# Antibody substitutions against the DRBM domain of C. elegans ribonuclease 3

Target, the double-stranded RNA-binding (DRBM) domain of Caenorhabditis elegans ribonuclease 3: DAKSHLQQWCLAMRDPSSSEPDMPEYRVLGIEGPTNNRIFKIAVYYKGKRLASAAESNVHKAELRVAELALANLES

Starting antibody Fv: VH: EVQLVESGAEVKKPGSSVKVSCKASGYSITKGVIHWVRQAPGQGLEWMGGIIPLFGRTYYAQKFQGRVTITADESTSTAYMELSSLRSEDTAVYYCARGILLFDEYEFVWGQGTTVTVSS VL: QSALTQPASVSGSLGQSVTISCTGTSSDFFSLFEVSWYQQHPGKAPNLMIYESKRASGVSNRFSGSKSGNTASLTISGLQAEDEADYYCSSSLFELTLVFGGGTKLTVL

Predicted structure:
């Protein structure tokens, strides 16, 4: 899936001289809406820089979407 | 330089469909998100929908759900928007645009627009 | 009605500054959603001017953006004749859904 793909991209770009691998980090930036219609805003970061953000109806869907957007932004 | 080149102007009859193309020049269509935005004469910008071409993932504005179909063809680096059941109020300029975030640097590049006129 | 409200028109004199506002529907709208600003001259496609507070590549430092709570602002200093155009705010965070304000016509006197 897109999250696994993004993780593999980050590992491939890892600085071999680093003592720790740089992994994608997902952060919930905010939650809006009533309990039965919530919107979760999530961003994904790599080495402190934002790769993408998305808002979806649940955390899992938002994480998948933001991983897709991150990969689309990084495609070269 | 990234450029988005849209297909030419169209004159359509009510009840028919129109399919506008948006060709990416200088890179593959799979980078970023392609959006479709229209502008009726004298009116503001209205988002219709978009696609993440790398994954074929689409979203549509609720107003257009059921009438609009957005696709992308990676092999020709071209995105398409098809609007069906045309009415006179669909007369507008239709823009494609690409949004992309490059490590905190956001780019949003617009095509030149395609005029679609719906008249009997 | 758009979820982003802009004044229909603003005006300013050559060399002066103007500010165009963009108001969201909730009191903390812009703490959750990012804002962008587009300039559109008659007969032309829009162009990105500002993403959040950062100018797009090639945009004059006369243009600046800010946001707080439910209000975002585009400020244009040192007004020039070519600044006369329509200006749109929009919200998006790389999601596929965009929302545009109704647009503001800037007249340079």
């Amino acid at each position: 899936d897109a999250k696994s793909h993004l993780q593999q991209w980050c590992l491939a770009m890892r600085d071999p001289s680093s003592s720790e691998p740089d992994m994608p980090e997902y952060r919930v930036l905010g939650i809006e809406g009533p309990t039965n219609n919530r919107i979760f805003k999530i961003a994904v970061y790599y080495k402190g820089k934002r790769l993408a953000s998305a808002a979806e109806s649940n955390v899992h869907k938002a994480e998948l979407r933001v991983a897709e957007l991150a990969l689309a932004n990084l495609e070269s | 330089e990234v450029q988005l080149v849209e297909s030419g102007a169209e004159v359509k009859k009510p009840g028919s469909s129109v399919k506008v193309s948006c060709k990416a020049s200088g890179y593959s269509i799979t980078k970023g998100v392609i959006h479709w935005v229209r502008q009726a004469p004298g009116q503001g910008l209205e988002w219709m929908g978009g696609i993440i071409p790398l994954f074929g993932r689409t979203y549509y504005a609720q107003k257009f759900q059921g009438r609009v179909t957005i696709t992308a063809d990676e092999s020709t680096s071209t995105a398409y928007m098809e609007l069906s059941s045309l009415r006179s109020e669909d007369t507008a300029v239709y823009y494609c645009a690409r949004g992309i975030l490059l490590f905190d640097e956001y780019e949003f590049v617009w095509g030149q627009g395609t005029t679609v006129t719906v008249s009997s | 009605q758009s979820a982003l409200t802009q004044p229909a028109s603003v005006s300013g004199s050559l060399g002066q500054s103007v500010t165009i506002s963009c108001t969201g529907t909730s009191s903390d709208f812009f703490s959750l959603f990012e804002v962008s600003w587009y300039q559109q001259h008659p007969g032309k496609a829009p162009n990105l001017m500002i993403y959040e507070s950062k100018r797009a590549s090639g945009v004059s430092n006369r243009f600046s953006g800010s946001k707080s709570g439910n209000t975002a602002s585009l400020t244009i200093s040192g007004l020039q004749a070519e600044d006369e155009a329509d200006y749109y705010c929009s919200s998006s965070l790389f999601e596929l859904t965009l929302v545009f304000g109704g647009g503001t016509k800037l007249t340079v006197l």

The site covered a target helix carrying Arg65, Glu68, Leu69 and Leu71 to Leu74, with Glu75 just beyond it, and neighboring strands carrying Glu32, Lys41 and Lys49 to Ala55. The heavy chain lay mainly over the helix and the light chain over the strands. Residues are numbered sequentially along each chain, not by an antibody scheme.

All structures and effects on binding were computed, not measured in a laboratory. Each round modified the best design so far, called the template.

## 1. Heavy-chain Gly32

The first substitution put methionine in place of heavy-chain Gly32, a CDR-H1 residue joined to target Ala72 by a backbone hydrogen bond. The variant scored far below the template and was dropped. Its placement was too uncertain to read contacts from, but such a close backbone approach probably left no room for a long side chain.

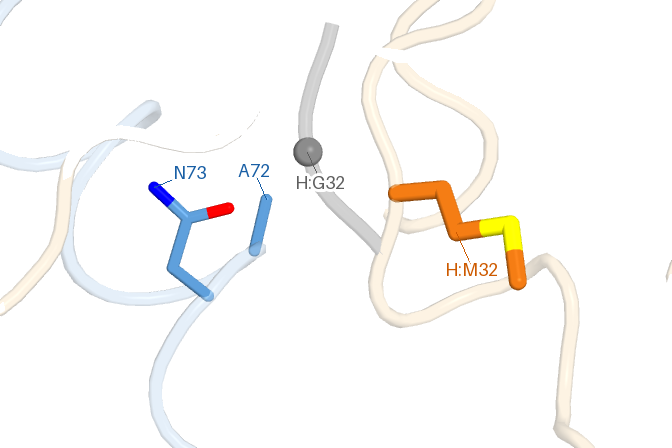
Methionine (orange) in place of heavy-chain Gly32 (gray), with target Ala72 and Asn73 (blue). Each close-up shows one of several predicted models, with close polar atoms joined by dashes; some don't hold up in repeat predictions, and the text doesn't count them.

## 2. Heavy-chain Leu54

Valine was tried in place of heavy-chain Leu54 in CDR-H2, which rested against target Leu71 and Ala72. The calculation disfavored it. Valine kept Ala72 but lost Leu71, suggesting that it was too short to cover this hydrophobic patch. New light-chain contacts with target Glu32, Ile39 and Lys41 did not compensate.

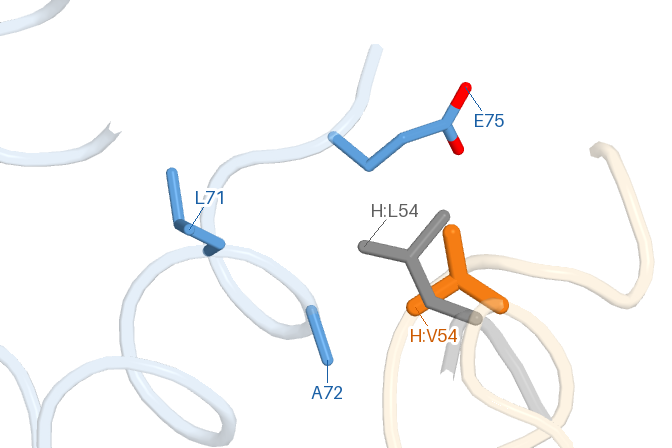
Valine in place of heavy-chain Leu54, with target Leu71, Ala72 and Glu75.

## 3. Heavy-chain Lys31 and light-chain Glu34

Tyrosine went in place of both heavy-chain Lys31, which lay against target Glu75, and light-chain Glu34, which formed a salt bridge with target Arg50. The pair came out far behind in the prediction, with no reliable binding geometry. Bulky rings or the loss of complementary charges could have been responsible, and neither substitution could be blamed alone.

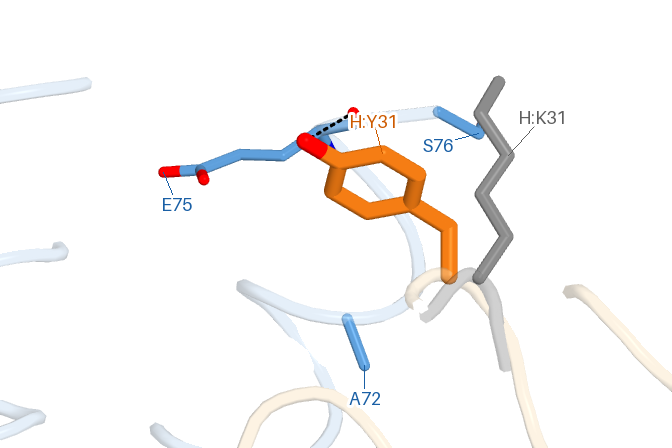
Tyrosine in place of heavy-chain Lys31, with target Ala72, Glu75 and Ser76.

## 4. Heavy-chain Arg57 and light-chain Asp28

This round put threonine in place of heavy-chain Arg57 (CDR-H2) and tyrosine in place of light-chain Asp28 (CDR-L1). The arginine formed a salt bridge with target Glu68 but also pressed against target Arg65; the aspartate had no stable contact. The predicted effect was positive, and the variant became the template.

Threonine hydrogen-bonded to Glu68 and still touched Arg65, plausibly relieving repulsion between like charges. Heavy-chain Thr30 and Lys31 gained hydrogen bonds to target Glu75 and Asn73, respectively, while heavy-chain Phe103 lost target Leu74. The tyrosine found no steady partner here, though a contribution from it could not be excluded.

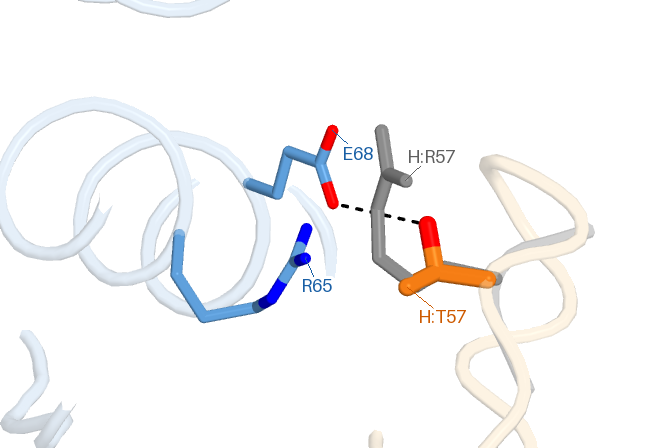
Threonine in place of heavy-chain Arg57, with target Arg65 and Glu68.

## 5. Heavy-chain Ile100 and light-chain Glu34

Valine in place of heavy-chain Ile100, which touched target Asn73 from CDR-H3, was paired with aspartate in place of light-chain Glu34, by now salt-bridged to target Lys41 and Arg50. The variant scored about level with the template and was not kept. Valine still met Asn73, while the shorter acid reached only Arg50. Opposing effects may have cancelled.

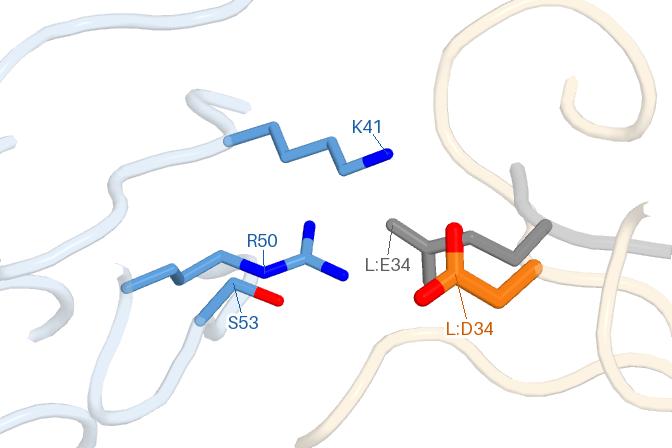
Aspartate in place of light-chain Glu34, with target Lys41, Arg50 and Ser53.

## 6. Heavy-chain Ile100 and Phe103

Valine again went in place of heavy-chain Ile100, beside target Asn73, now with aspartate in place of heavy-chain Phe103. The phenylalanine lay on target Lys49 and Leu51 and shared a backbone hydrogen bond with Arg50. This pair came out ahead in the prediction and was carried forward.

Valine only grazed Asn73, aspartate only grazed Lys49, and heavy-chain Leu102 lost its packing against target Leu74. These sparser contacts did not explain the gain, although an acid may have suited the positive charge of Lys49 and Arg50.

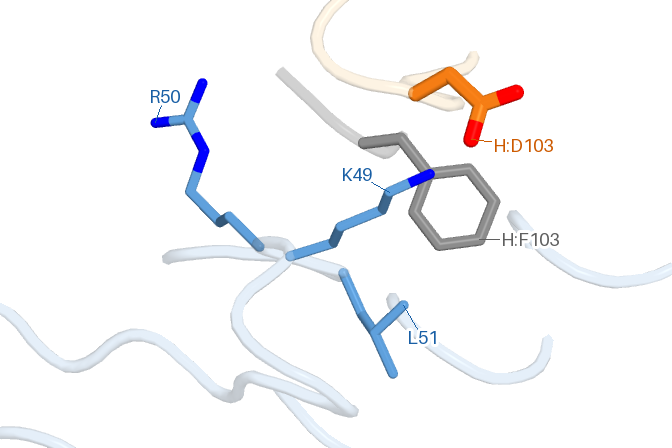
Aspartate in place of heavy-chain Phe103, with target Lys49, Arg50 and Leu51.

## 7. Light-chain Glu52

Glycine was tested in place of light-chain Glu52, a CDR-L2 residue with no lasting target contact. The prediction was essentially unchanged, so the template stood. Glycine made no steady contact either. Elsewhere, the light chain gained contact with target Ala52 and lost interactions with Ile39, Lys41 and Glu56, apparently to little net effect.

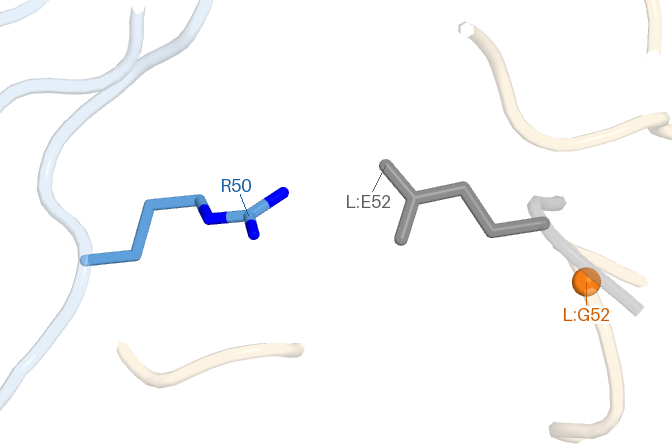
Glycine in place of light-chain Glu52, with target Arg50.

## 8. Heavy-chain Val100

Isoleucine returned in place of heavy-chain Val100, which had been brushing target Asn73. This variant was expected to be a weaker binder, and valine stayed. Isoleucine packed more fully on Asn73, but heavy-chain Lys31 lost its hydrogen bond to that residue's backbone, and heavy-chain Leu54 lost target Glu75. The reversal isolated a benefit of valine in this template, perhaps because less bulk let neighboring loops settle onto the helix end.

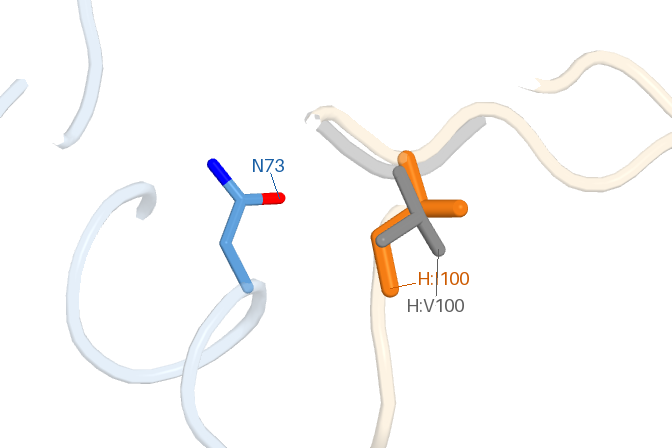
Isoleucine in place of heavy-chain Val100, with target Asn73.

## 9. Heavy-chain Phe55 and light-chain Tyr28

The substitutions were lysine in place of heavy-chain Phe55, which covered target Ala2, Glu68 and Leu71, and histidine in place of light-chain Tyr28, which now leaned on target Glu32. Together they scored below the template.

Lysine kept Glu68 and hydrogen-bonded to target His5 but gave up Ala2 and Leu71. Histidine stayed against Glu32 and added a hydrogen bond to it. The new polar contacts probably did not repay the lost hydrophobic packing, although the substitutions were not separated.

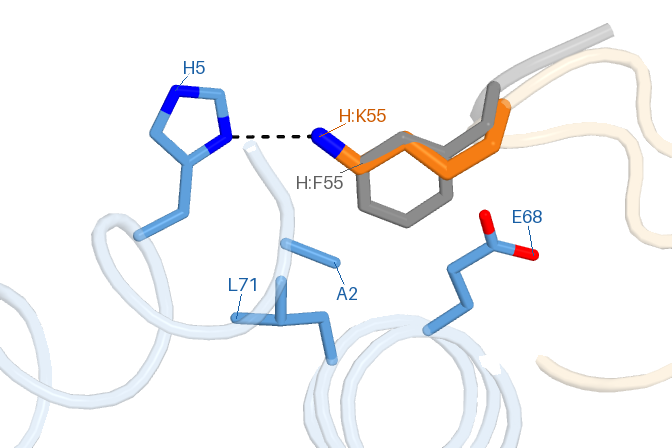
Lysine in place of heavy-chain Phe55, with target Ala2, His5, Glu68 and Leu71.

## 10. Light-chain Phe94

Serine went in place of light-chain Phe94, which contacted target Ile39 and Glu56 from CDR-L3. The calculation favored it, and it entered the template.

Serine sat against target Ala54, and light-chain Leu93 reached target Ala55. Light-chain Glu95 gave up a salt bridge with target Lys61 but escaped the like charge of Glu56, packing on Ala52 and hydrogen-bonding to the Ser53 backbone. Removing the ring seemingly let the loop fit more closely along this strand.

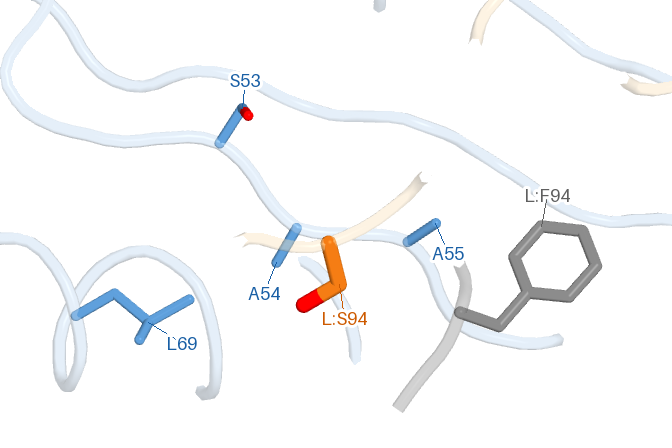
Serine in place of light-chain Phe94, with the old binder overlaid on the new pose beside target Ser53, Ala54, Ala55 and Leu69.

## 11. Light-chain Phe29

Isoleucine was put in place of light-chain Phe29, which lay against target Glu32. It came out neither ahead nor behind in the prediction and was not adopted. Isoleucine scarcely reached Glu32, suggesting that the ring's contact contributed little.

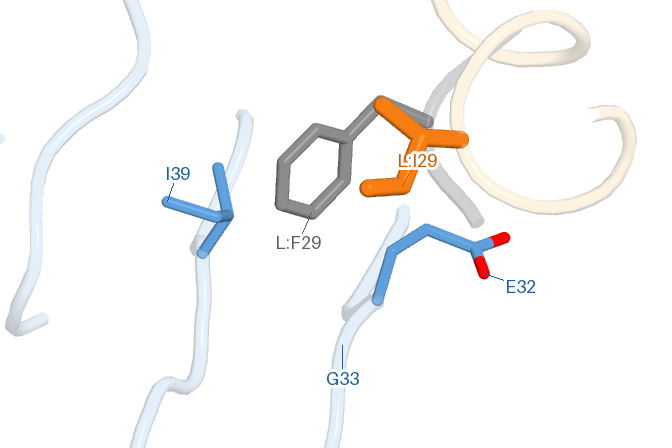
Isoleucine in place of light-chain Phe29, with target Glu32, Gly33 and Ile39.

## 12. Heavy-chain Ile52 and Leu101

Methionine in place of heavy-chain Ile52, which touched target Leu69, accompanied isoleucine in place of heavy-chain Leu101, whose backbone hydrogen-bonded to target Asn73. The predicted effect was negative. That bond survived, and methionine spread across target Glu68, Leu69 and Ala72, so the contacts offered no clear explanation. Methionine's flexibility or isoleucine's branching near the backbone may have carried a cost.

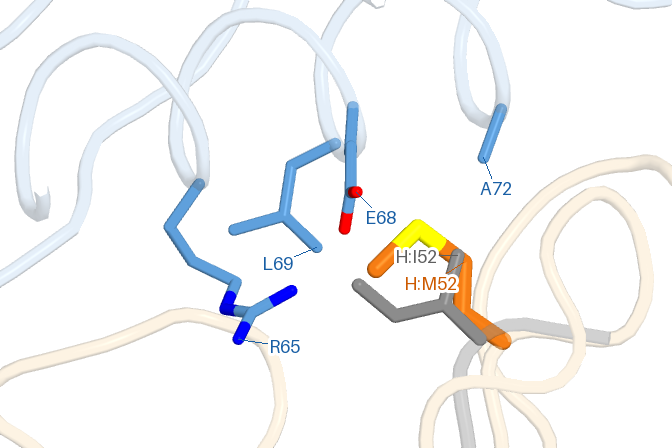
Methionine in place of heavy-chain Ile52, with target Arg65, Glu68, Leu69 and Ala72.

## 13. Heavy-chain Gly99

Aspartate was tried in place of heavy-chain Gly99, a CDR-H3 residue in marginal contact with target Asn73. It scored below the template. That contact remained marginal, while light-chain Leu93 lost target Ala55 and light-chain Glu95 lost its bond to target Ser53. The added charge or bulk may have displaced CDR-L3 indirectly.

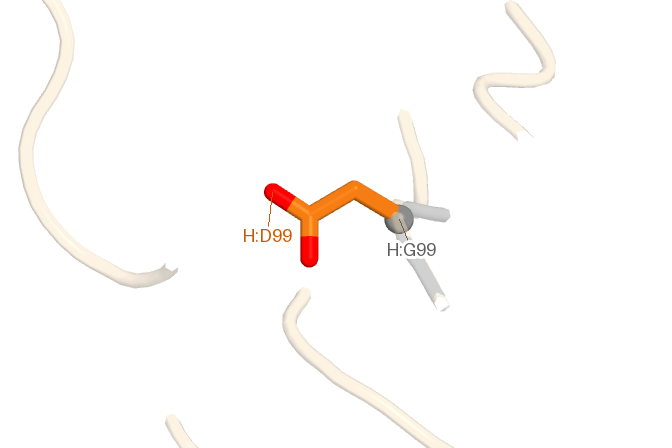
Aspartate in place of heavy-chain Gly99, with no target residue near enough to draw.

## 14. Heavy-chain Ile52 and Asp104

Leucine went in place of heavy-chain Ile52, the partner of target Leu69, and isoleucine in place of heavy-chain Asp104, which skimmed target Lys49 and Arg50. The combination was disfavored by the calculation.

Leucine added target Glu68 and Ala72, and heavy-chain Asp103 gained a salt bridge with Lys49. The new isoleucine had no stable contact, and light-chain Leu93 lost target Ala55. Either altered packing on the helix or removal of an acid near a basic patch could have caused the setback.

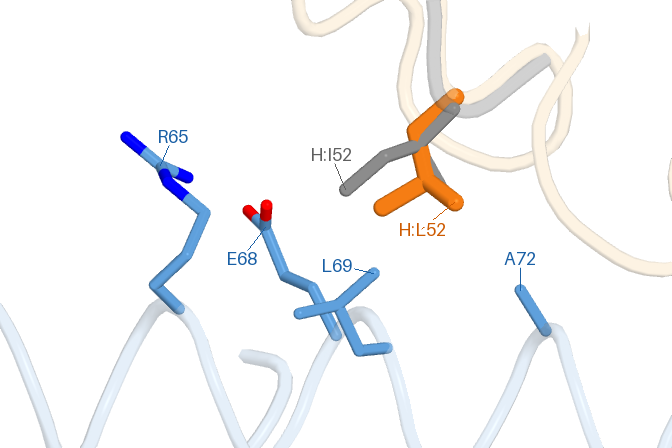
Leucine in place of heavy-chain Ile52, with target Arg65, Glu68, Leu69 and Ala72.

## 15. Heavy-chain Leu102 and light-chain Glu95

This round put phenylalanine in place of heavy-chain Leu102, which lightly touched target Asn73 and Leu74, and lysine in place of light-chain Glu95. The glutamate rested on target Ala52 and Leu69 and hydrogen-bonded to Asn73 and the Ser53 backbone. The variant was expected to be a much weaker binder.

Phenylalanine packed against Leu74, but lysine shifted to target Ala55 and Glu56, and light-chain Leu93 and Ser94 lost their strand contacts. Charge reversal plausibly pulled CDR-L3 out of position, though the phenylalanine's share remained unknown.

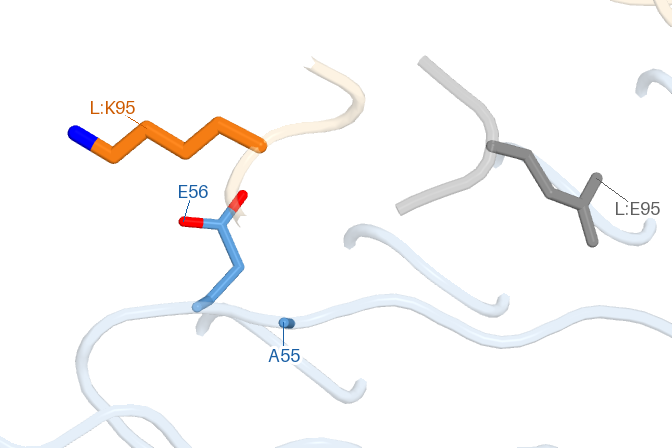
Lysine in place of light-chain Glu95, with the old binder overlaid on the new pose beside target Ala55 and Glu56.

## The resulting design

The best design was the template from round 10, which scored far above the start and had a confidently predicted interface. It carried heavy-chain Thr57, Val100 and Asp103, and light-chain Tyr28 and Ser94.

Final Fv: VH: EVQLVESGAEVKKPGSSVKVSCKASGYSITKGVIHWVRQAPGQGLEWMGGIIPLFGTTYYAQKFQGRVTITADESTSTAYMELSSLRSEDTAVYYCARGVLLDDEYEFVWGQGTTVTVSS VL: QSALTQPASVSGSLGQSVTISCTGTSSYFFSLFEVSWYQQHPGKAPNLMIYESKRASGVSNRFSGSKSGNTASLTISGLQAEDEADYYCSSSLSELTLVFGGGTKLTVL

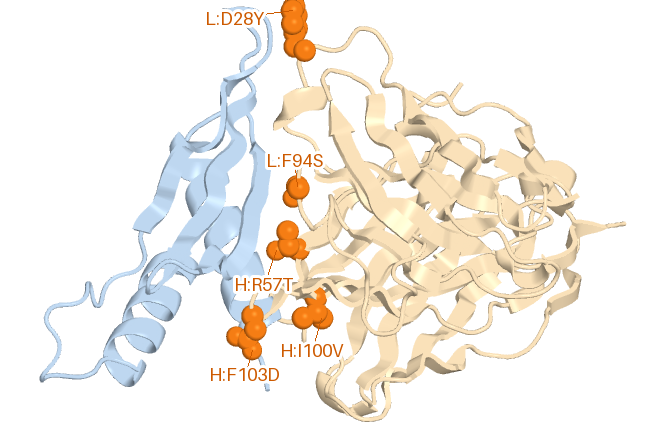
The final complex, with the target pale blue, the binder pale orange and side chains differing from the start as orange spheres.

## What the predictions favor

Against the target helix, the predictions favored heavy-chain Gly32 for a close backbone approach, and hydrophobic heavy-chain Ile52, Leu54 and Phe55 over target Leu69 and Leu71. Valine was preferred to isoleucine at heavy-chain position 100, and glycine to aspartate at 99. A neutral hydrogen-bonding residue at heavy-chain 57 and an acid at 103 also appeared suitable, though each arrived in a pair.

Along the strands, they favored a small residue at light-chain 94. The best design also kept light-chain Glu95 by target Ser53 and Asn73, and light-chain Glu34, long enough to reach target Lys41 and Arg50.

The predictions argued against bulk at heavy-chain 32 and shortening at heavy-chain 54. Paired substitutions also cautioned against tyrosines at heavy-chain 31 and light-chain 34, and lysine at heavy-chain 55 or light-chain 95. Extra contacts at a substituted residue were a poor guide, since a smaller side chain could be favored when its neighbors appeared to fit better.